Substitutions in a minibinder against a bacterial nuclease

The target is a putative pre-16S rRNA nuclease from bacteria.

Target sequence: MELLSTGNMENENRILALDIGEKRVGTAISDPLGYTAQPGPTLERKPEEQFWRKLEELLATWSVRCAVVGLPIGLGGQKTSPSYIAVMEFLRQAQQKWPEIEWKTWDERLTTTQAIQILSAAPGKKRRDKSLRDQIAAQLILDSYLRSPKGRSGV

Starting binder sequence: MEEFERVIEEREQWLVKNKYSPEQAKFTLMLAYRRLEELLGKDPEERRALKRYGKQLRRIYLKIKKLRQ

The predicted pose of the binder on its target:
């Protein structure tokens, strides 16, 4: 999906957030002023060459200089070792491909707390909708980052 | 306040153009509202602006819900 040019909006460096999954990578993109998290495209991991090409296009389209990757630590009861390894392998390759981009990690436990609070405002089936949680995971990562002192300081 | 109105307008164009589901759109708009609420102060002018932004965001949600039926 291509965003139509409206002049100055495409000239702003955007912050990208990624939720690395086994089959899919969710993305979120900041607005031009860096206040809010917008949903981005979902990228398929396979074929791998296409994944890296689409990620490259996304990074270039939005002049990304800072990318925030969710880090799955301590998510209750689940096996975190394979997911953690997948994130670290992604980071190693991404840092090699784009060393000029600042690749940051973000503790998903903080994102999970905020997700519960926001989803609690939508009672019933939306609280239990795992598909919705998967769709918004990258947005929650980015929202948490933008609200943090790290997101404002840039250092 | 004019910068927030531009953020809201971009949000509408983004969600409509990229054909996001009503559920994801609703979540996105709720996040934006809460962020604007945090950024605005509590004086009467800013409270009126927040109320106006909330109505705008709700209108966008209803538009997307209708478009996706």
């Amino acid at each position: 999906m291509e965003l139509l040019s409206t002049g100055n909006m495409e000239n702003e460096n955007r912050i990208l957030a990624l939720d690395i999954g086994e089959k899919r990578v969710g993305t979120a993109i900041s607005d031009p002023l860096g206040y809010t998290a917008q949903p981005g495209p979902t990228l398929e991991r396979k074929p791998e060459e296409q994944f890296w090409r689409k990620l490259e296009e996304l990074l270039a389209t939005w002049s990304v200089r800072c990318a925030v990757v969710g880090l799955p630590i301590g998510l209750g009861g689940q096996k975190t070792s394979p997911s953690y390894i997948a994130v670290m392998e992604f980071l190693r390759q991404a840092q090699q491909k784009w060393p000029e981009i600042e690749w940051k990690t973000w503790d998903e436990r903080l994102t999970t707390t905020q997700a519960i609070q926001i989803l609690s405002a939508a009672p019933g089936k939306k609280r239990r909708d795992k598909s919705l949680r998967d769709q918004i995971a990258a947005q929650l990562i980015l929202d948490s980052y933008l609200r943090s002192p790290k997101g404002r300081s840039g250092v | 306040m004019e910068e927030f109105e531009r953020v809201i307008e971009e949000r509408e164009q983004w969600l409509v153009k990229n054909k996001y589901s009503p559920e994801q759109a609703k979540f996105t708009l709720m996040l934006a509202y809460r962020r604007l609420e945090e950024l605005l102060g509590k004086d009467p002018e800013e409270r009126r602006a927040l109320k106006r932004y909330g109505k705008q965001l709700r209108r966008i949600y209803l538009k997307i819900k209708k478009l996706r039926q």

Every structure and binding outcome described here comes from prediction, and none has been measured.

The first trial makes E23D and R34E in the binder's second helix. E23 grazes target L132, and R34 grazes target Q117, I118 and R147. With both in place, the target is predicted to be engaged about as well as by the starting design, which remains the incumbent. D23 settles against L132 and E34 against I118. These peripheral positions seem to tolerate a shorter acid and a reversed charge, though opposing effects could cancel.

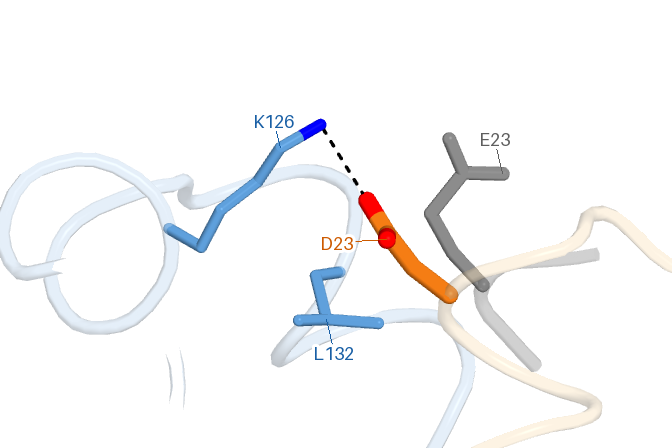
E23D beside target K126 and L132, with the old side chain gray, the new one orange and the target's residues blue. Only one of the repeated predictions is pictured each time, with dashes for its possible hydrogen bonds; the text goes by what most predictions agree on, which may be fewer bonds.

Trial 2 pairs Y20F with L31H. Binder Y20 hydrogen-bonds to the backbone of target P39 and G40, while L31 lies against target I118 and D143. What the pair does is reduce predicted binding. F20 still touches P39 but has no hydroxyl to bond with, and H31 hydrogen-bonds to D143 while losing I118. The new polar contact apparently does not repay these losses.

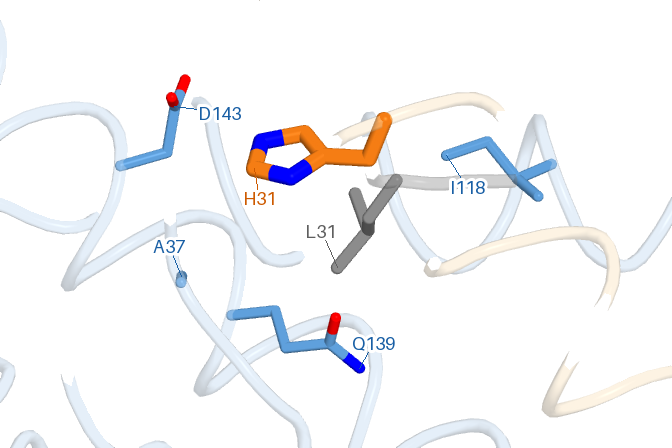
L31H with target A37, I118, Q139 and D143.

Trial 3 makes V7H and A32L. Binder V7 rests on target D31 and L33, and A32 just reaches target T36. Introducing these substitutions lowers the predicted affinity. H7 hydrogen-bonds to T36 and L32 presses against it, but binder R11 loses its own bond to T36 and binder W14 its bond to the target backbone. Larger residues may crowd this patch and displace their neighbors.

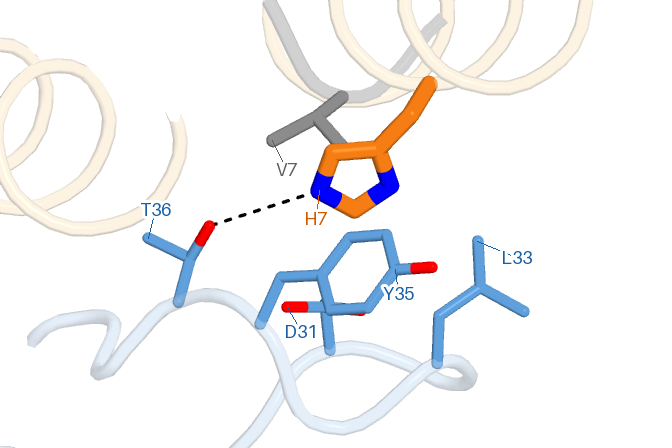
V7H with target D31, L33, Y35 and T36.

Trial 4 combines K19I, at a loop position without steady target contact, with L39W, where the leucine meets target Y35. The variant's predicted affinity falls sharply. The complex cannot be modelled reliably, so no new contacts can be read. Tryptophan may be too bulky beside Y35, but the loop substitution could also be responsible.

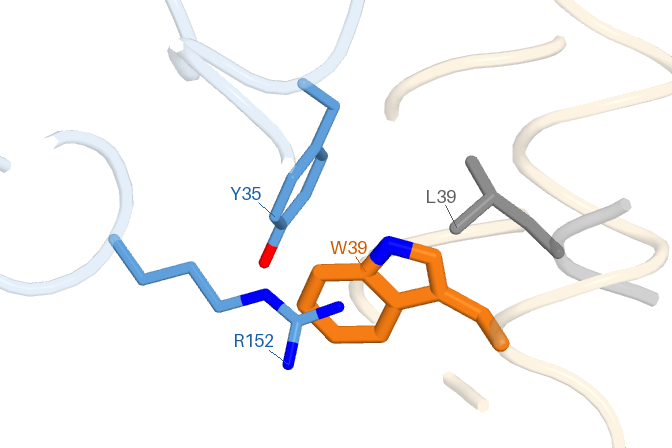
L39W with target Y35 and R152.

Trial 5 makes K19A and R35H. K19 has no steady partner, whereas binder R35 hydrogen-bonds to the backbone of target Y35 and lies along that residue, T36 and R147. With these in place, the modelled target is engaged far worse than by the incumbent. A19 brushes target P39. H35 keeps R147 and bonds to target R152 but loses Y35 and T36, suggesting that histidine lacks the reach of arginine.

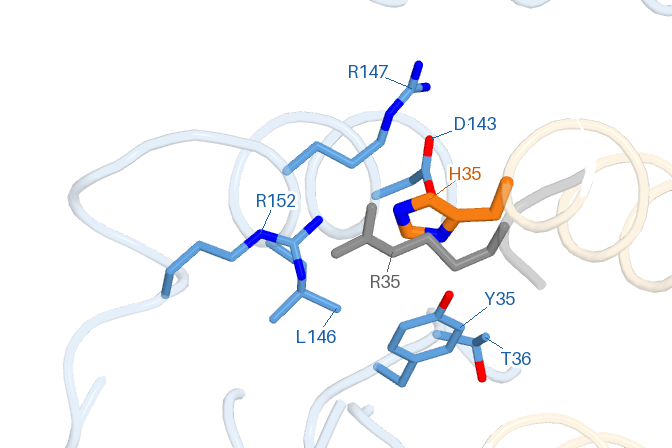
R35H with target Y35, T36, D143, L146, R147 and R152.

Trial 6 joins K19R with Q24L. K19 again has no steady contact, while binder Q24 touches target P39 and hydrogen-bonds to the backbone of Q135. The pair boosts predicted binding, and this design becomes the incumbent. R19 also finds no steady partner, but L24 nestles among P39, L132 and Q135. Covering nonpolar surface here plausibly outweighs the lost hydrogen bond, although the two substitutions are not tested apart.

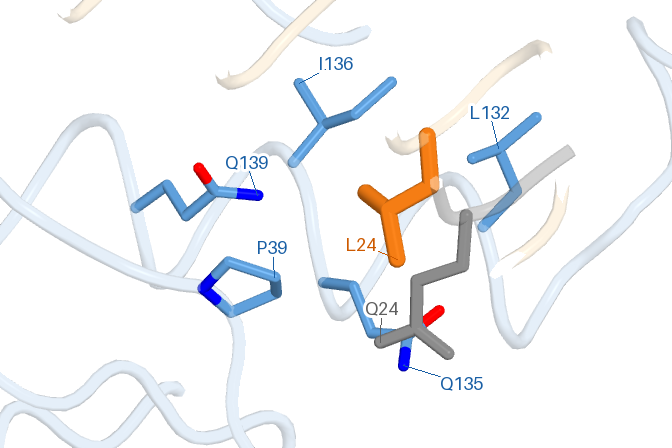
Q24L with target P39, L132, Q135, I136 and Q139.

Trial 7 makes F27I and L39I. Binder F27 spans target I118, I136, Q139 and L140, and L39 touches target Y35. Introducing the isoleucines lowers the computed affinity. I39 retains Y35, but I27 reaches only I118 and I136. The broad phenyl ring probably fills this largely hydrophobic site better than a smaller, branched side chain.

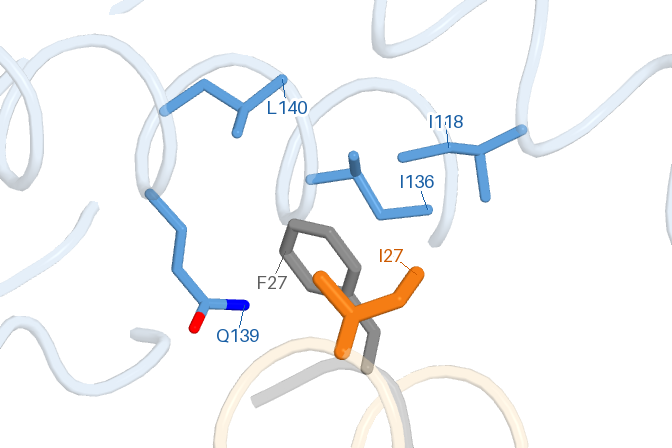
F27I with target I118, I136, Q139 and L140.

Trial 8 pairs F4M with E23K. Binder F4 lies on target Y35, and in the incumbent E23 lies against target K126. The variant's predicted affinity decreases. M4 still meets Y35, while K23 leaves K126 for L132 and a hydrogen bond to the backbone of P123. Both the loss of an aromatic partner for Y35 and a positive charge near K126 could count against it.

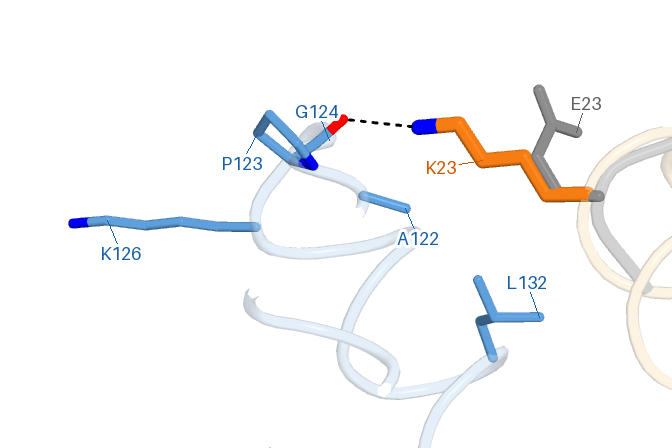
E23K with target A122, P123, G124, K126 and L132.

Trial 9 makes L24M and R35D. Binder L24 contacts target P39, L132 and Q135, and R35 now hydrogen-bonds to the backbone of both Y35 and L146. With these substitutions, predicted engagement is far worse than the incumbent's. M24 keeps the leucine's partners. D35 forms a salt bridge with target R147, but gives up the backbone bonds and sits near the like charge of target D143. Arginine's length and hydrogen-bond donors seem to matter more than pairing with R147.

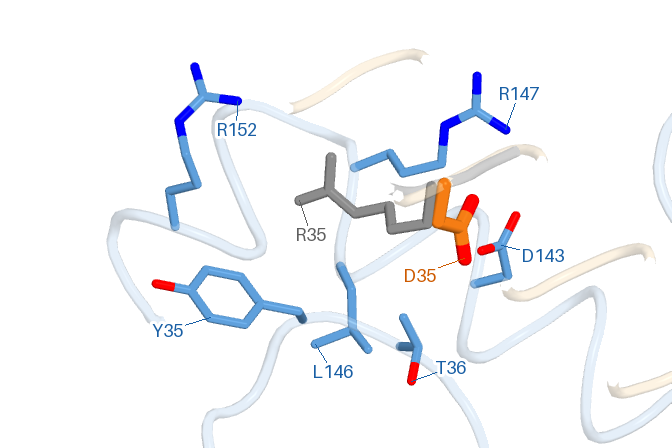
R35D with target Y35, T36, D143, L146, R147 and R152.

Trial 10 combines R35Y with E38K, replacing that same arginine and the binder glutamate that forms a salt bridge with target R147. What this does is greatly reduce predicted binding. No trustworthy arrangement of the complex emerges. Tyrosine is unlikely to reproduce the arginine's bonds and lysine could repel R147, but neither explanation can be checked against contacts.

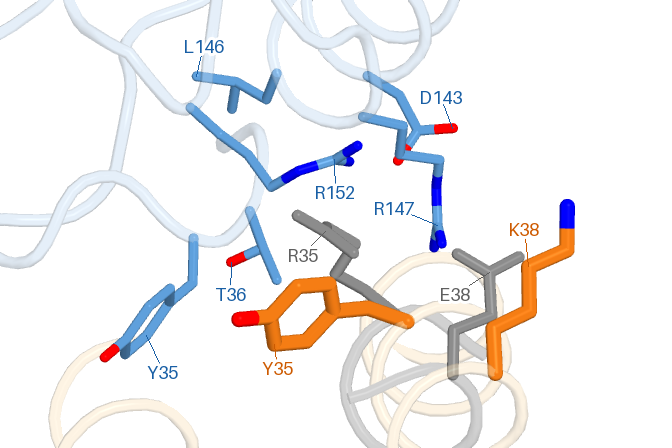
R35Y and E38K with target Y35, T36, D143, L146, R147 and R152.

Trial 11 makes L15M and E23A. Binder L15 skims target P39, and E23 rests against target K126. Introducing the pair lowers the predicted affinity steeply. M15 has no steady contact, and A23 only grazes target L132. A preference for an acid near K126 would fit the aspartate, lysine and alanine results, though these modest contact changes do not explain so large a drop.

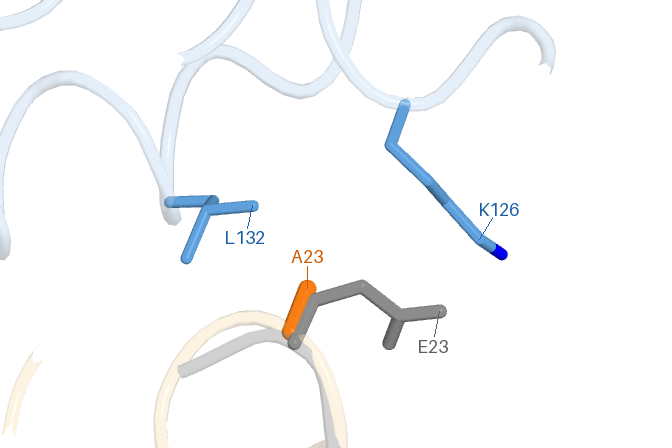
E23A with target K126 and L132.

Trial 12 pairs K17R with L31W. Binder K17 has no steady target contact, and L31 sits against target Q139 and D143. The variant's computed affinity decreases greatly. R17 remains without a partner, while W31 reaches I118 and L140 and hydrogen-bonds to D143. These contacts look favorable and do not account for the result; the large ring may simply fit poorly.

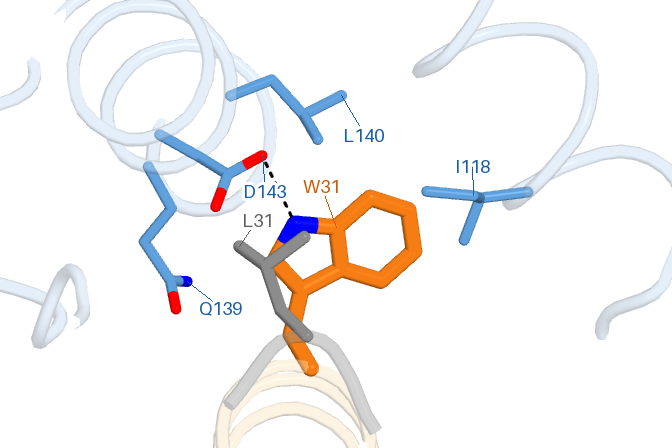
L31W with target I118, Q139, L140 and D143.

Trial 13 makes E3K and W14M in the first helix. Binder E3 touches target L33 and hydrogen-bonds to Y35; W14 contacts target I29, Q38, P39 and W62 and bonds to the P39 backbone. With these in place, the target is predicted to be engaged better, and the design becomes the incumbent. K3 preserves the glutamate's contacts, while M14 keeps only Q38 and W62. Binder E10 and R11 gain contacts with Q38, and binder R6 forms a salt bridge with the target's own E10. The slimmer methionine may let the helix seat better, though K3 could contribute too.

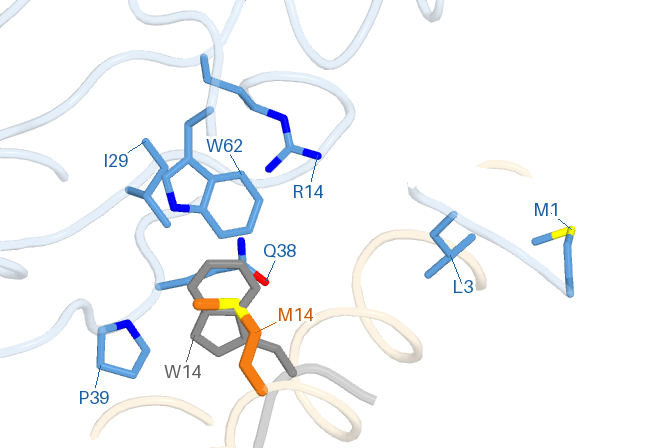
W14M with target R14, I29, Q38, P39 and W62.

Trial 14 joins Q13P with A32V. Binder Q13 has no steady contact, and A32 lightly touches target T36. The pair reduces predicted binding by a wide margin. V32 sits against T36 and P13 has no steady partner, while the contacts just gained by binder R6, E10 and R11 disappear. Proline probably distorts the first helix, and valine may crowd T36, as leucine may have done.

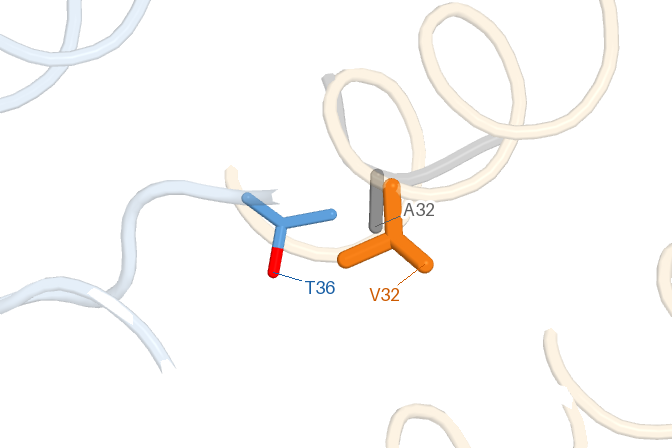
A32V with target T36.

Trial 15 makes L31I and E38T. Binder L31 rests on target D143, and E38 pairs with target R147. Introducing them lowers the predicted affinity. I31 only brushes A37, Q139 and D143, and T38 scarcely reaches R147. The lost salt bridge is a likely cost, and isoleucine's branching near the backbone may suit the site less than leucine's shape.

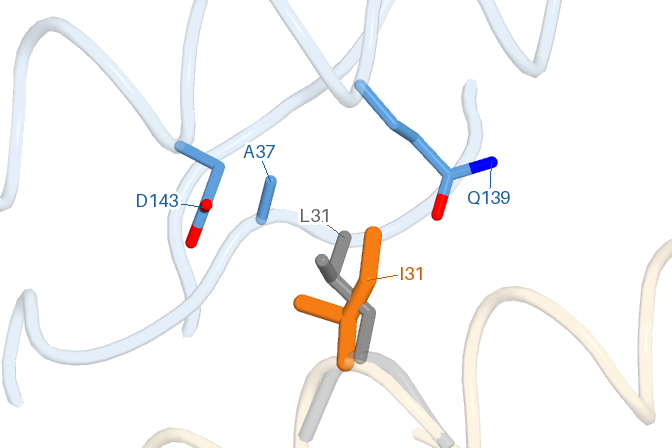
L31I with target A37, Q139 and D143.

Trial 16 combines R6H with L31D. Binder R6 has its salt bridge with target E10, and L31 contacts target D143. The variant's predicted affinity drops far below the incumbent's. H6 loses the bridge and grazes target P32, while the binder's new aspartate faces D143. Repulsion is a plausible cause, on top of losing the leucine fit that no replacement appears to match.

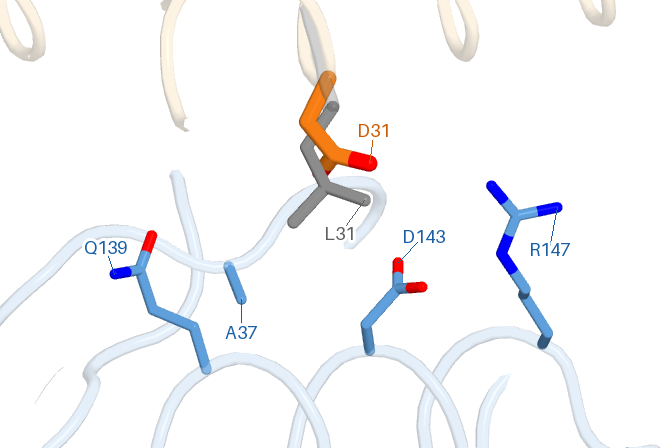
L31D with target A37, Q139, D143 and R147.

Trial 17 makes E10S and R11N. Binder E10 forms a salt bridge with target R14, touches P32 and hydrogen-bonds to Q38; R11 hydrogen-bonds to target T36, A37 and Q38. With both in place, predicted engagement is better, and the design becomes the incumbent. The salt bridge goes, but S10 keeps P32 and its bond to Q38, and N11 bonds to T36 and lies against Q38. Binder V7 gains contact with T36, and L15 and Y20 gain contacts with P39. Shorter polar side chains may allow a closer fit.

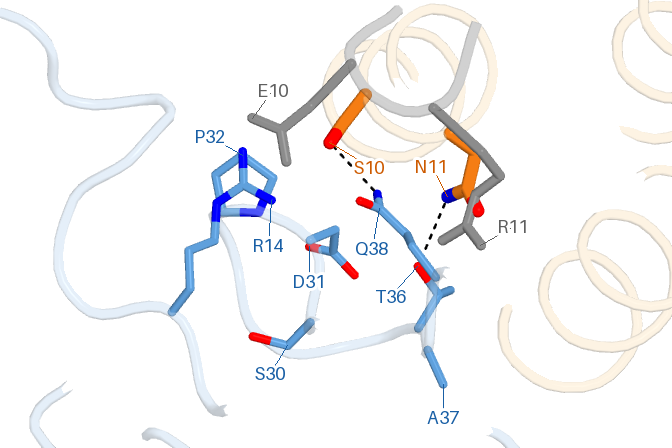
E10S and R11N with target R14, D31, P32, T36, A37 and Q38.

This incumbent is the best design overall. It carries E3K, E10S, R11N, W14M, K19R and Q24L, has a confidently modelled interface, and is predicted to bind far better than the starting design.

Final binder sequence: MEKFERVIESNEQMLVKNRYSPELAKFTLMLAYRRLEELLGKDPEERRALKRYGKQLRRIYLKIKKLRQ

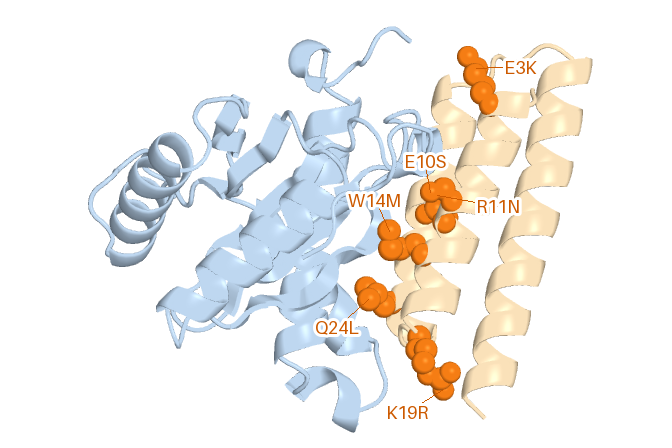
The whole final complex, with the target pale blue, the binder pale orange and the side chains that differ from the start shown as orange spheres.

The predictions favor a binder that covers both the target's stretch from D31 to P39 and its helical surface around I118 and L132 to R147, although paired substitutions leave each position's share uncertain. On the first helix, they favor phenylalanine at 4 against target Y35, a compact valine at 7, short polar residues at 10 and 11 for target Q38 and T36, and methionine at 14 beside target W62. Tyrosine at binder position 20 supplies a hydroxyl for the P39 backbone.

On the second helix, they favor an acid at 23, leucine at 24 against target P39 and L132, phenylalanine at 27 over target I118, I136 and L140, and leucines at 31 and 39. Arginine at 35 reaches the target backbone, and glutamate at 38 pairs with target R147. They disfavor replacing that arginine or the leucine at 31, enlarging the alanine at 32, putting proline in the first helix, and placing like charges beside target K126, D143 or R147. Throughout, a good fit appears to count for more than an added contact.